# Editing a minibinder against a VCBS repeat-containing protein

The surface covered by the binder consisted mostly of loops, bordered by a short helix and a few strand residues. It mixed exposed acidic side chains with patches of proline, leucine and phenylalanine. It belonged to a VCBS repeat-containing protein from a Gemmatimonadota bacterium, and the binder was a 68-residue minibinder with two helices.

Target sequence: MPPSRWRSGTPIRWPLLSCLLMLAACAPTLAGPDGFPLSPAEQAALRPLLAAHPGARLARRADHTAPLLAEYLADHPGFHPYFSRADVDQSGRPDLLVALVARGTLGPEFTLYFFRDSAAGFGAPVRLGQPLPFADSAILPGEGGLYLGPLESDAGFFFTWNPVTGRLEEVRDSTS

Starting binder sequence: DDELEELKSDIRRLQRRYARMAAVVARAARRAGGGRRGRRRQRRRELALAGQKSFLDWAIRRYELLSQ

The two are predicted to dock like this:
Amino acid sequence: MPPSRWRSGTPIRWPLLSCLLMLAACAPTLAGPDGFPLSPAEQAALRPLLAAHPGARLARRADHTAPLLAEYLADHPGFHPYFSRADVDQSGRPDLLVALVARGTLGPEFTLYFFRDSAAGFGAPVRLGQPLPFADSAILPGEGGLYLGPLESDAGFFFTWNPVTGRLEEVRDSTS
Amino acid sequence: DDELEELKSDIRRLQRRYARMAAVVARAARRAGGGRRGRRRQRRRELALAGQKSFLDWAIRRYELLSQ
């Protein structure tokens, strides 16, 4: 069989939007953790993040080792410790919170990312602190903030949305 | 350097929070009813405390690794 020419049969003067649509049409579908379906916008946001971290993957429920998760899920069906949608920045649009997991020297290492949603789509990922042990911890978003730490505990890290700075800011004023 | 100092500060906070929660869980164990609901509630508190300990232990281990 002669090799078909790589030419699409279209002029090179295609609009940039047409080129972007052609690239998007060729992108493989990205599955969410544990079978959670991802919207096209979420796939577009997560694909560059995963490409930038080739040794990492989206963390799954099975990556969570604390026995409390099973009892927590009984009270919160559909909860995922490493994947959440919530209006953290109080924009009226659900933001995206995910954990990537990779092999580290001390075992699995998790890195947490926050994506703001807007009318223009998801923004660049914001890393939430340093890689931490999250095998026994979860992402618990709320309106205007989030908690990162063990379930049913206050030992983790709290973040609040600061509308003046436009950032999620860690609450570091612990009573020492 | 900055990562190590931040991690040390986090460990200190986690140690205090663990000690506080361990005391609360121990007091709740002394007051827990012997009934099914009381035992389930106490088991859940103990599971939460264990998760908190694992979080602290990993932070300490990471500090040790990075400080070599």

All structures and outcomes here came from computational prediction, and real binding may differ. Each design was compared with the parent sequence, meaning the best one found up to that point.

1. R44K, in the binder's second helix, was inferior by the score. The original arginine had lain against the target's L68, E71 and E152 and formed salt bridges with D75 and E152. With lysine, the binder could not be placed reliably. Lysine keeps the positive charge, so the loss suggested that arginine's longer reach and broad, flat guanidinium group mattered among these acids.

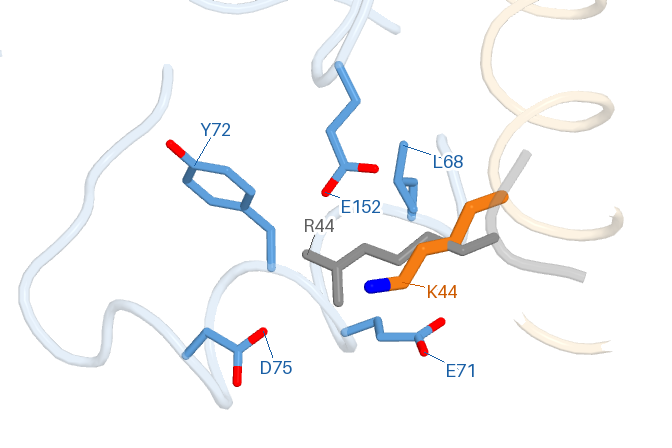
R44K beside target L68, E71, Y72, D75 and E152, with the old side chain gray, the new one orange and target residues blue. In every panel, a dashed line is a polar contact in that particular model; the text follows the consensus of the predictions, so the two can differ.

2. R44N was predicted to destabilize the complex. Asparagine is short and neutral, so it could not replace the arginine's salt bridges to target D75 and E152 and probably fell short of L68. The binding position again became uncertain, and the starting sequence remained the parent.

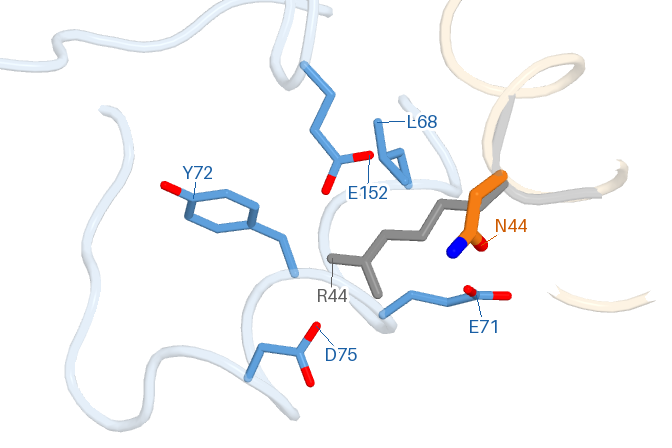
R44N laid onto the earlier pose, with target L68, E71, Y72, D75 and E152.

3. F55H, further along the second helix, also proved inferior by the score. The phenylalanine had nestled among target F134, S137, P150 and F157, a largely nonpolar patch. Histidine offers a smaller, more polar ring that is costlier to remove from water. That may be why no dependable arrangement of the complex emerged.

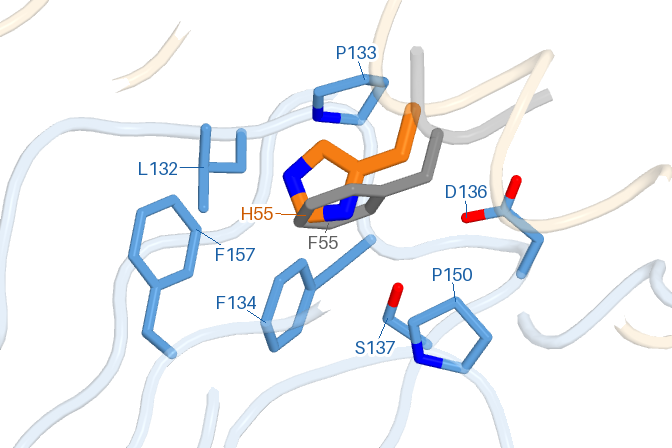
F55H with target L132, P133, F134, D136, S137, P150 and F157.

4. E6R, in the first helix, was predicted to stabilize the complex. The glutamate had paired with target R172 but sat near the like-charged E170. Arginine reversed this, pairing with E170 while sitting near R172. Elsewhere, binder F55 gained target G156 and lost F134, binder R13 left target F157, and binder R20 lost its salt bridge to target D154. E170 may have been the more useful partner, although the contacts alone did not settle it. E6R was carried forward.

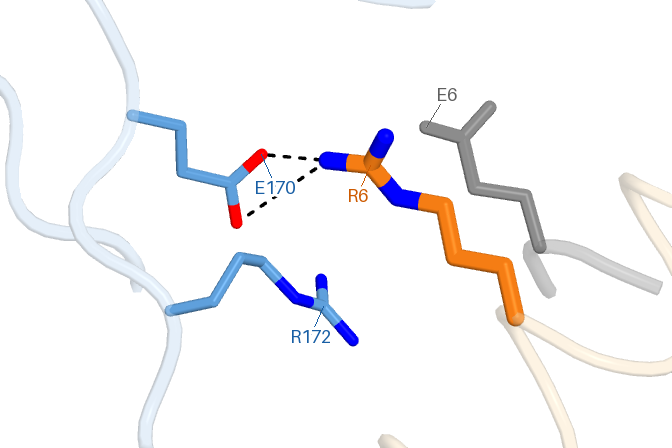
E6R with target E170 and R172.

5. G51S left the score about level. This glycine in the second helix had only grazed target D136 and P150, and serine added an equally faint contact with A66. There appeared to be room for a small side chain but little to gain from it. The edit was not kept.

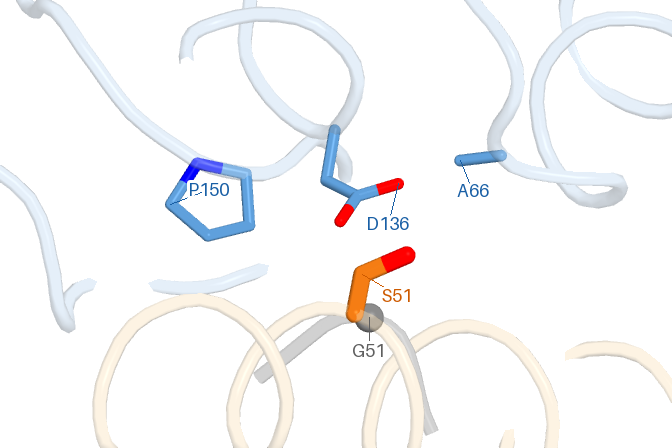
G51S with target A66, D136 and P150.

6. R16Q+R17Y+R40L+R61I was far inferior by the score. In the first helix, R16 had made no lasting contact, while R17 had formed a salt bridge with target D154. In the second, R40 had paired with target E71 and R61 had rested on L106. Afterward the binder had no well-defined placement. Stripping so much positive charge from a binder facing an acidic surface was a plausible cause, but no single edit could be blamed.

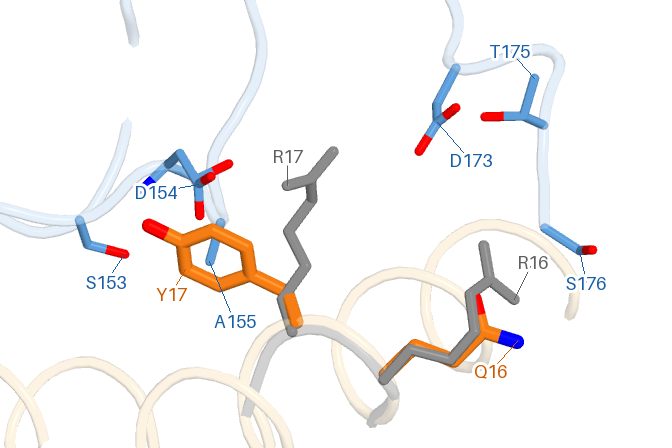
R17Y and R16Q laid onto the earlier pose, with target S153, D154, A155, D173, T175 and S176.

7. D10E+L14Y+L47M+A48I was predicted to destabilize the complex greatly. Binder D10 had touched target F157 and paired with R172, and binder L14 had met A155. On the second helix, L47 had covered target P67 and L68, while A48 had skimmed L68, L151 and E152. Every replacement was longer or bulkier, so crowding may have contributed, but the resulting complex was too uncertain to show where.

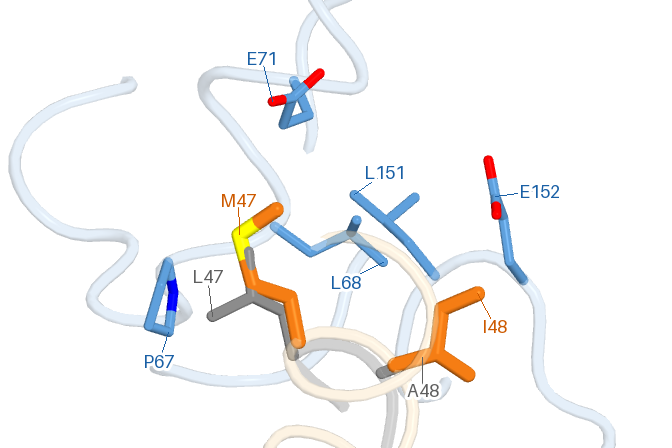
L47M and A48I with target P67, L68, E71, L151 and E152.

8. Q52R came out far inferior by the score. The glutamine, in the second helix, had hydrogen-bonded to target S153 and leaned on A155. Arginine kept both interactions and added a salt bridge with D154. Binder R43 also paired with target E71, while binder S54 lost touch with D136. These contacts did not explain so large a drop, a reminder that an extra salt bridge need not improve a design.

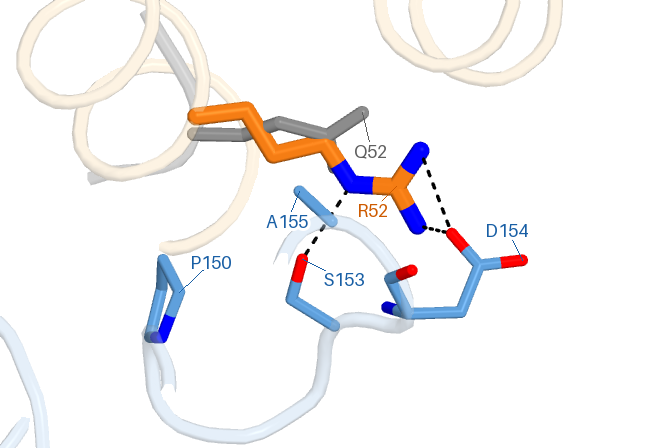
Q52R with target P150, S153, D154 and A155.

9. With R44D, the complex was predicted to be strongly destabilized. The edit put a short, negative side chain where arginine had bridged to target D75 and E152, next to E71, and the binder could no longer be positioned with confidence. Repulsion probably added to the loss of reach. Together with the lysine and asparagine results, this suggested that the site needed both arginine's charge and its shape.

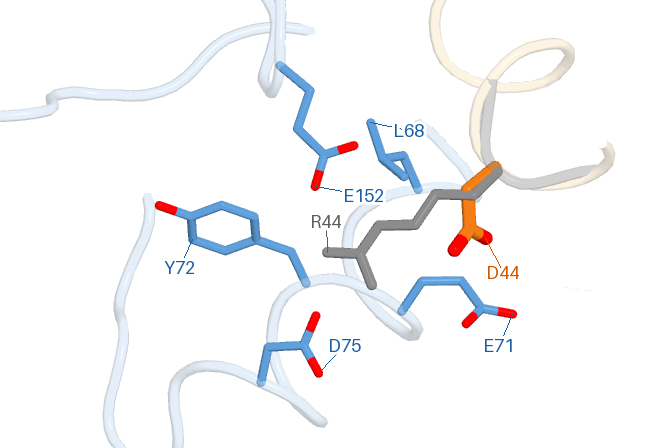
R44D laid onto the earlier pose, with target L68, E71, Y72, D75 and E152.

10. L47Y was inferior to the parent sequence by the score. Like leucine, tyrosine lay against P67 and L68 on the target's helix, and it also reached E71. The wider contact brought no benefit. Perhaps the compact leucine fitted this small nonpolar spot better than a rigid ring extending toward an acid.

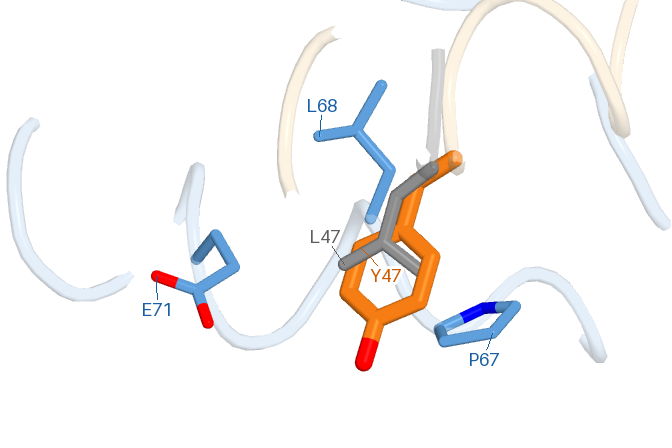
L47Y with target P67, L68 and E71.

11. E3Q+R6H+R40K+F55V was predicted to destabilize the complex. Q3 lost a faint contact with target Q130, H6 gave up the salt bridge to E170, and K40 no longer paired with E71. Valine at binder position 55 kept target P150 but lost G156 and F157. Binder R13 also lost its hydrogen bond to the target's A155 backbone. New salt bridges from binder R20 and R43, to target D154 and E71 respectively, evidently did not compensate. The damage could not be assigned to one edit.

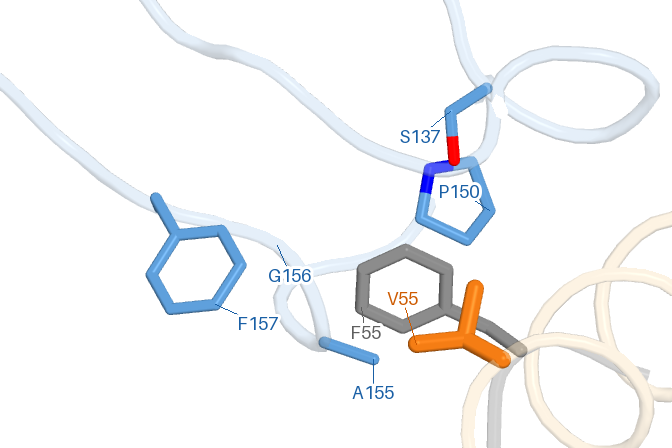
F55V with target S137, P150, A155, G156 and F157.

12. E3K+D10S+R40Q+R61N was far inferior by the score. The replaced residues had brushed target Q130 (E3), met F157 and R172 (D10), paired with E71 (R40) and lain against L106 (R61). No trustworthy placement remained. Neutral residues at 10 and 40 could not keep those salt bridges, and the short asparagine may have missed L106, but these effects were not separated.

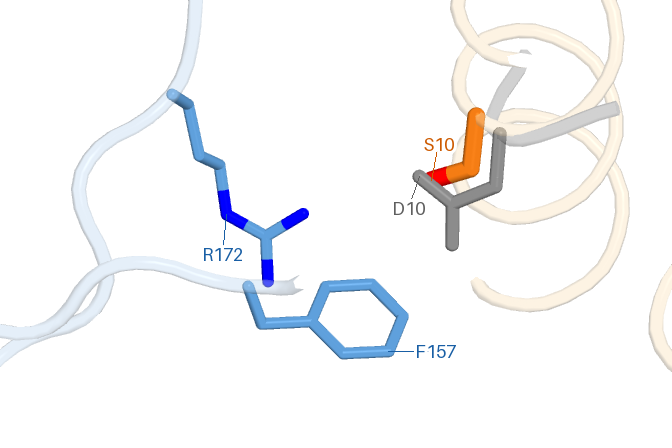
D10S with target F157 and R172.

13. A59F was predicted to stabilize the complex substantially. The alanine, one helical turn beyond binder F55, had made no steady contact with the target. Phenylalanine reached target F157, and binder F55 picked up G149 as well. The new ring likely covered nonpolar surface that alanine had left open, extending the hydrophobic center of the interface. This design, carrying E6R+A59F, became the parent sequence.

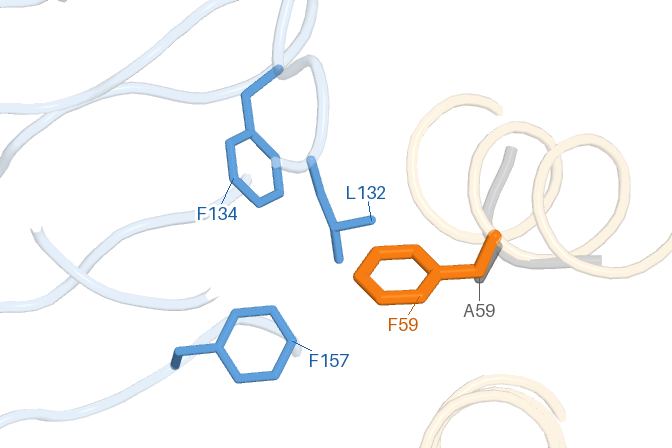
A59F with target L132, F134 and F157.

14. D10T made no appreciable difference to the score. In this parent, the aspartate touched target F157 but no longer paired with R172, and threonine preserved the F157 contact. Binder R6 also ceased to sit close to the like-charged target R172. A negative charge at position 10 therefore seemed dispensable in this setting. The parent kept its aspartate.

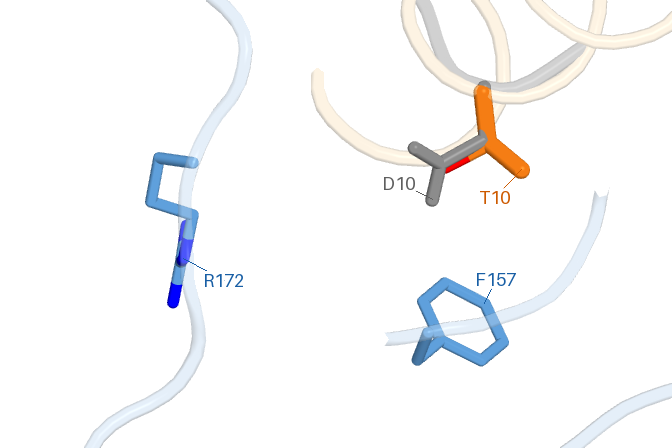
D10T with target F157 and R172.

15. D2E+L14I+G51S+L66V was superior by the score. Positions 2 and 66, near the binder's ends, stayed clear of the target. I14 touched target A155 more lightly than leucine had, and S51 brushed A66 and L68 as well as D136 and P150. Binder R44 lost target L68, and binder F55 lost G149. The contacts gave no clear reason for the gain, and G51S alone had been neutral in an earlier parent. All four edits were carried forward together.

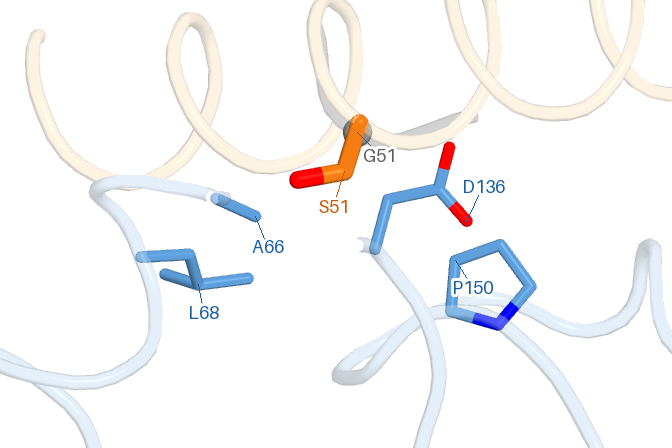
G51S with target A66, L68, D136 and P150.

16. V24E was predicted to leave the stability of the complex about unchanged. Neither side chain at this first-helix position engaged the target, which probably explained the tolerance for a new charge. Binder F55 regained target G149, while binder R40 lost its salt bridge with E71. The edit was not retained.

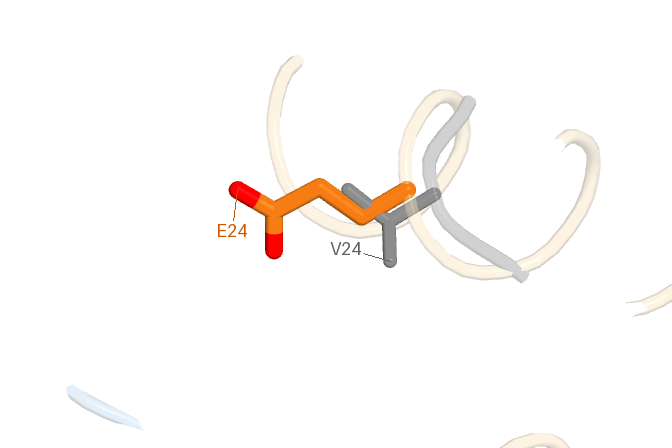
V24E, with no target residue close enough to be drawn.

17. F59M was roughly equal to the parent sequence by the score. Phenylalanine had rested on target P133 and F157, whereas methionine only grazed F157. The thinner contact did not explain the level result. Since both had fared well where alanine had once been, a sizable nonpolar side chain may have mattered more than an aromatic ring. F59 stayed.

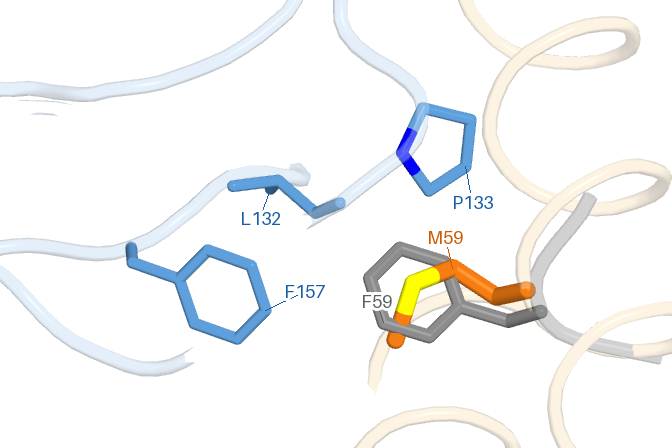
F59M with target L132, P133 and F157.

The best sequence overall was design 15, which combined D2E+E6R+L14I+G51S+A59F+L66V. It was far superior to the start by the score, and its interface was predicted with confidence.

Final binder sequence: DEELERLKSDIRRIQRRYARMAAVVARAARRAGGGRRGRRRQRRRELALASQKSFLDWFIRRYELVSQ

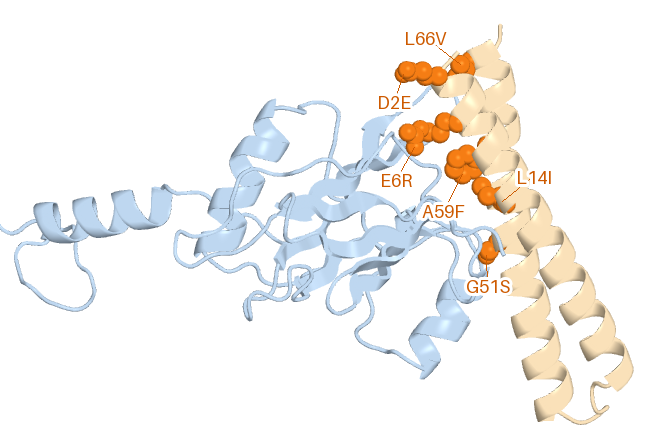
The final complex, with the target pale blue, the binder pale orange and side chains that differ from the start shown as orange spheres.

The predictions favored a hydrophobic center on the binder's second helix. Phenylalanine at 55 covered target P150, G156 and F157, and a large nonpolar residue at 59, phenylalanine or methionine, suited the surface beside F157. Leucine at 47 was preferred to tyrosine against target P67 and L68. Binder W58, R62 and L65 extended the interface over target L106 and nearby loop residues, although they were never edited.

Around that center, the predictions favored arginines facing the target's acids, most clearly at binder position 44, against D75 and E152, and at 6, against E170. In the final model, binder R17 and R20 also paired with target D154, and binder R40 and R43 with E71. The target's S153 to G156 loop made hydrogen bonds with binder R13, R17 and Q52, and glutamine was much preferred to arginine at 52.

The changes to avoid, by these predictions, were lysine, asparagine or aspartate at 44, histidine at 55, tyrosine at 47, arginine at 52, and combinations that removed several interface arginines at once. Binder positions 10, 24 and 51 were more forgiving, accepting threonine, glutamate and serine respectively with little predicted change.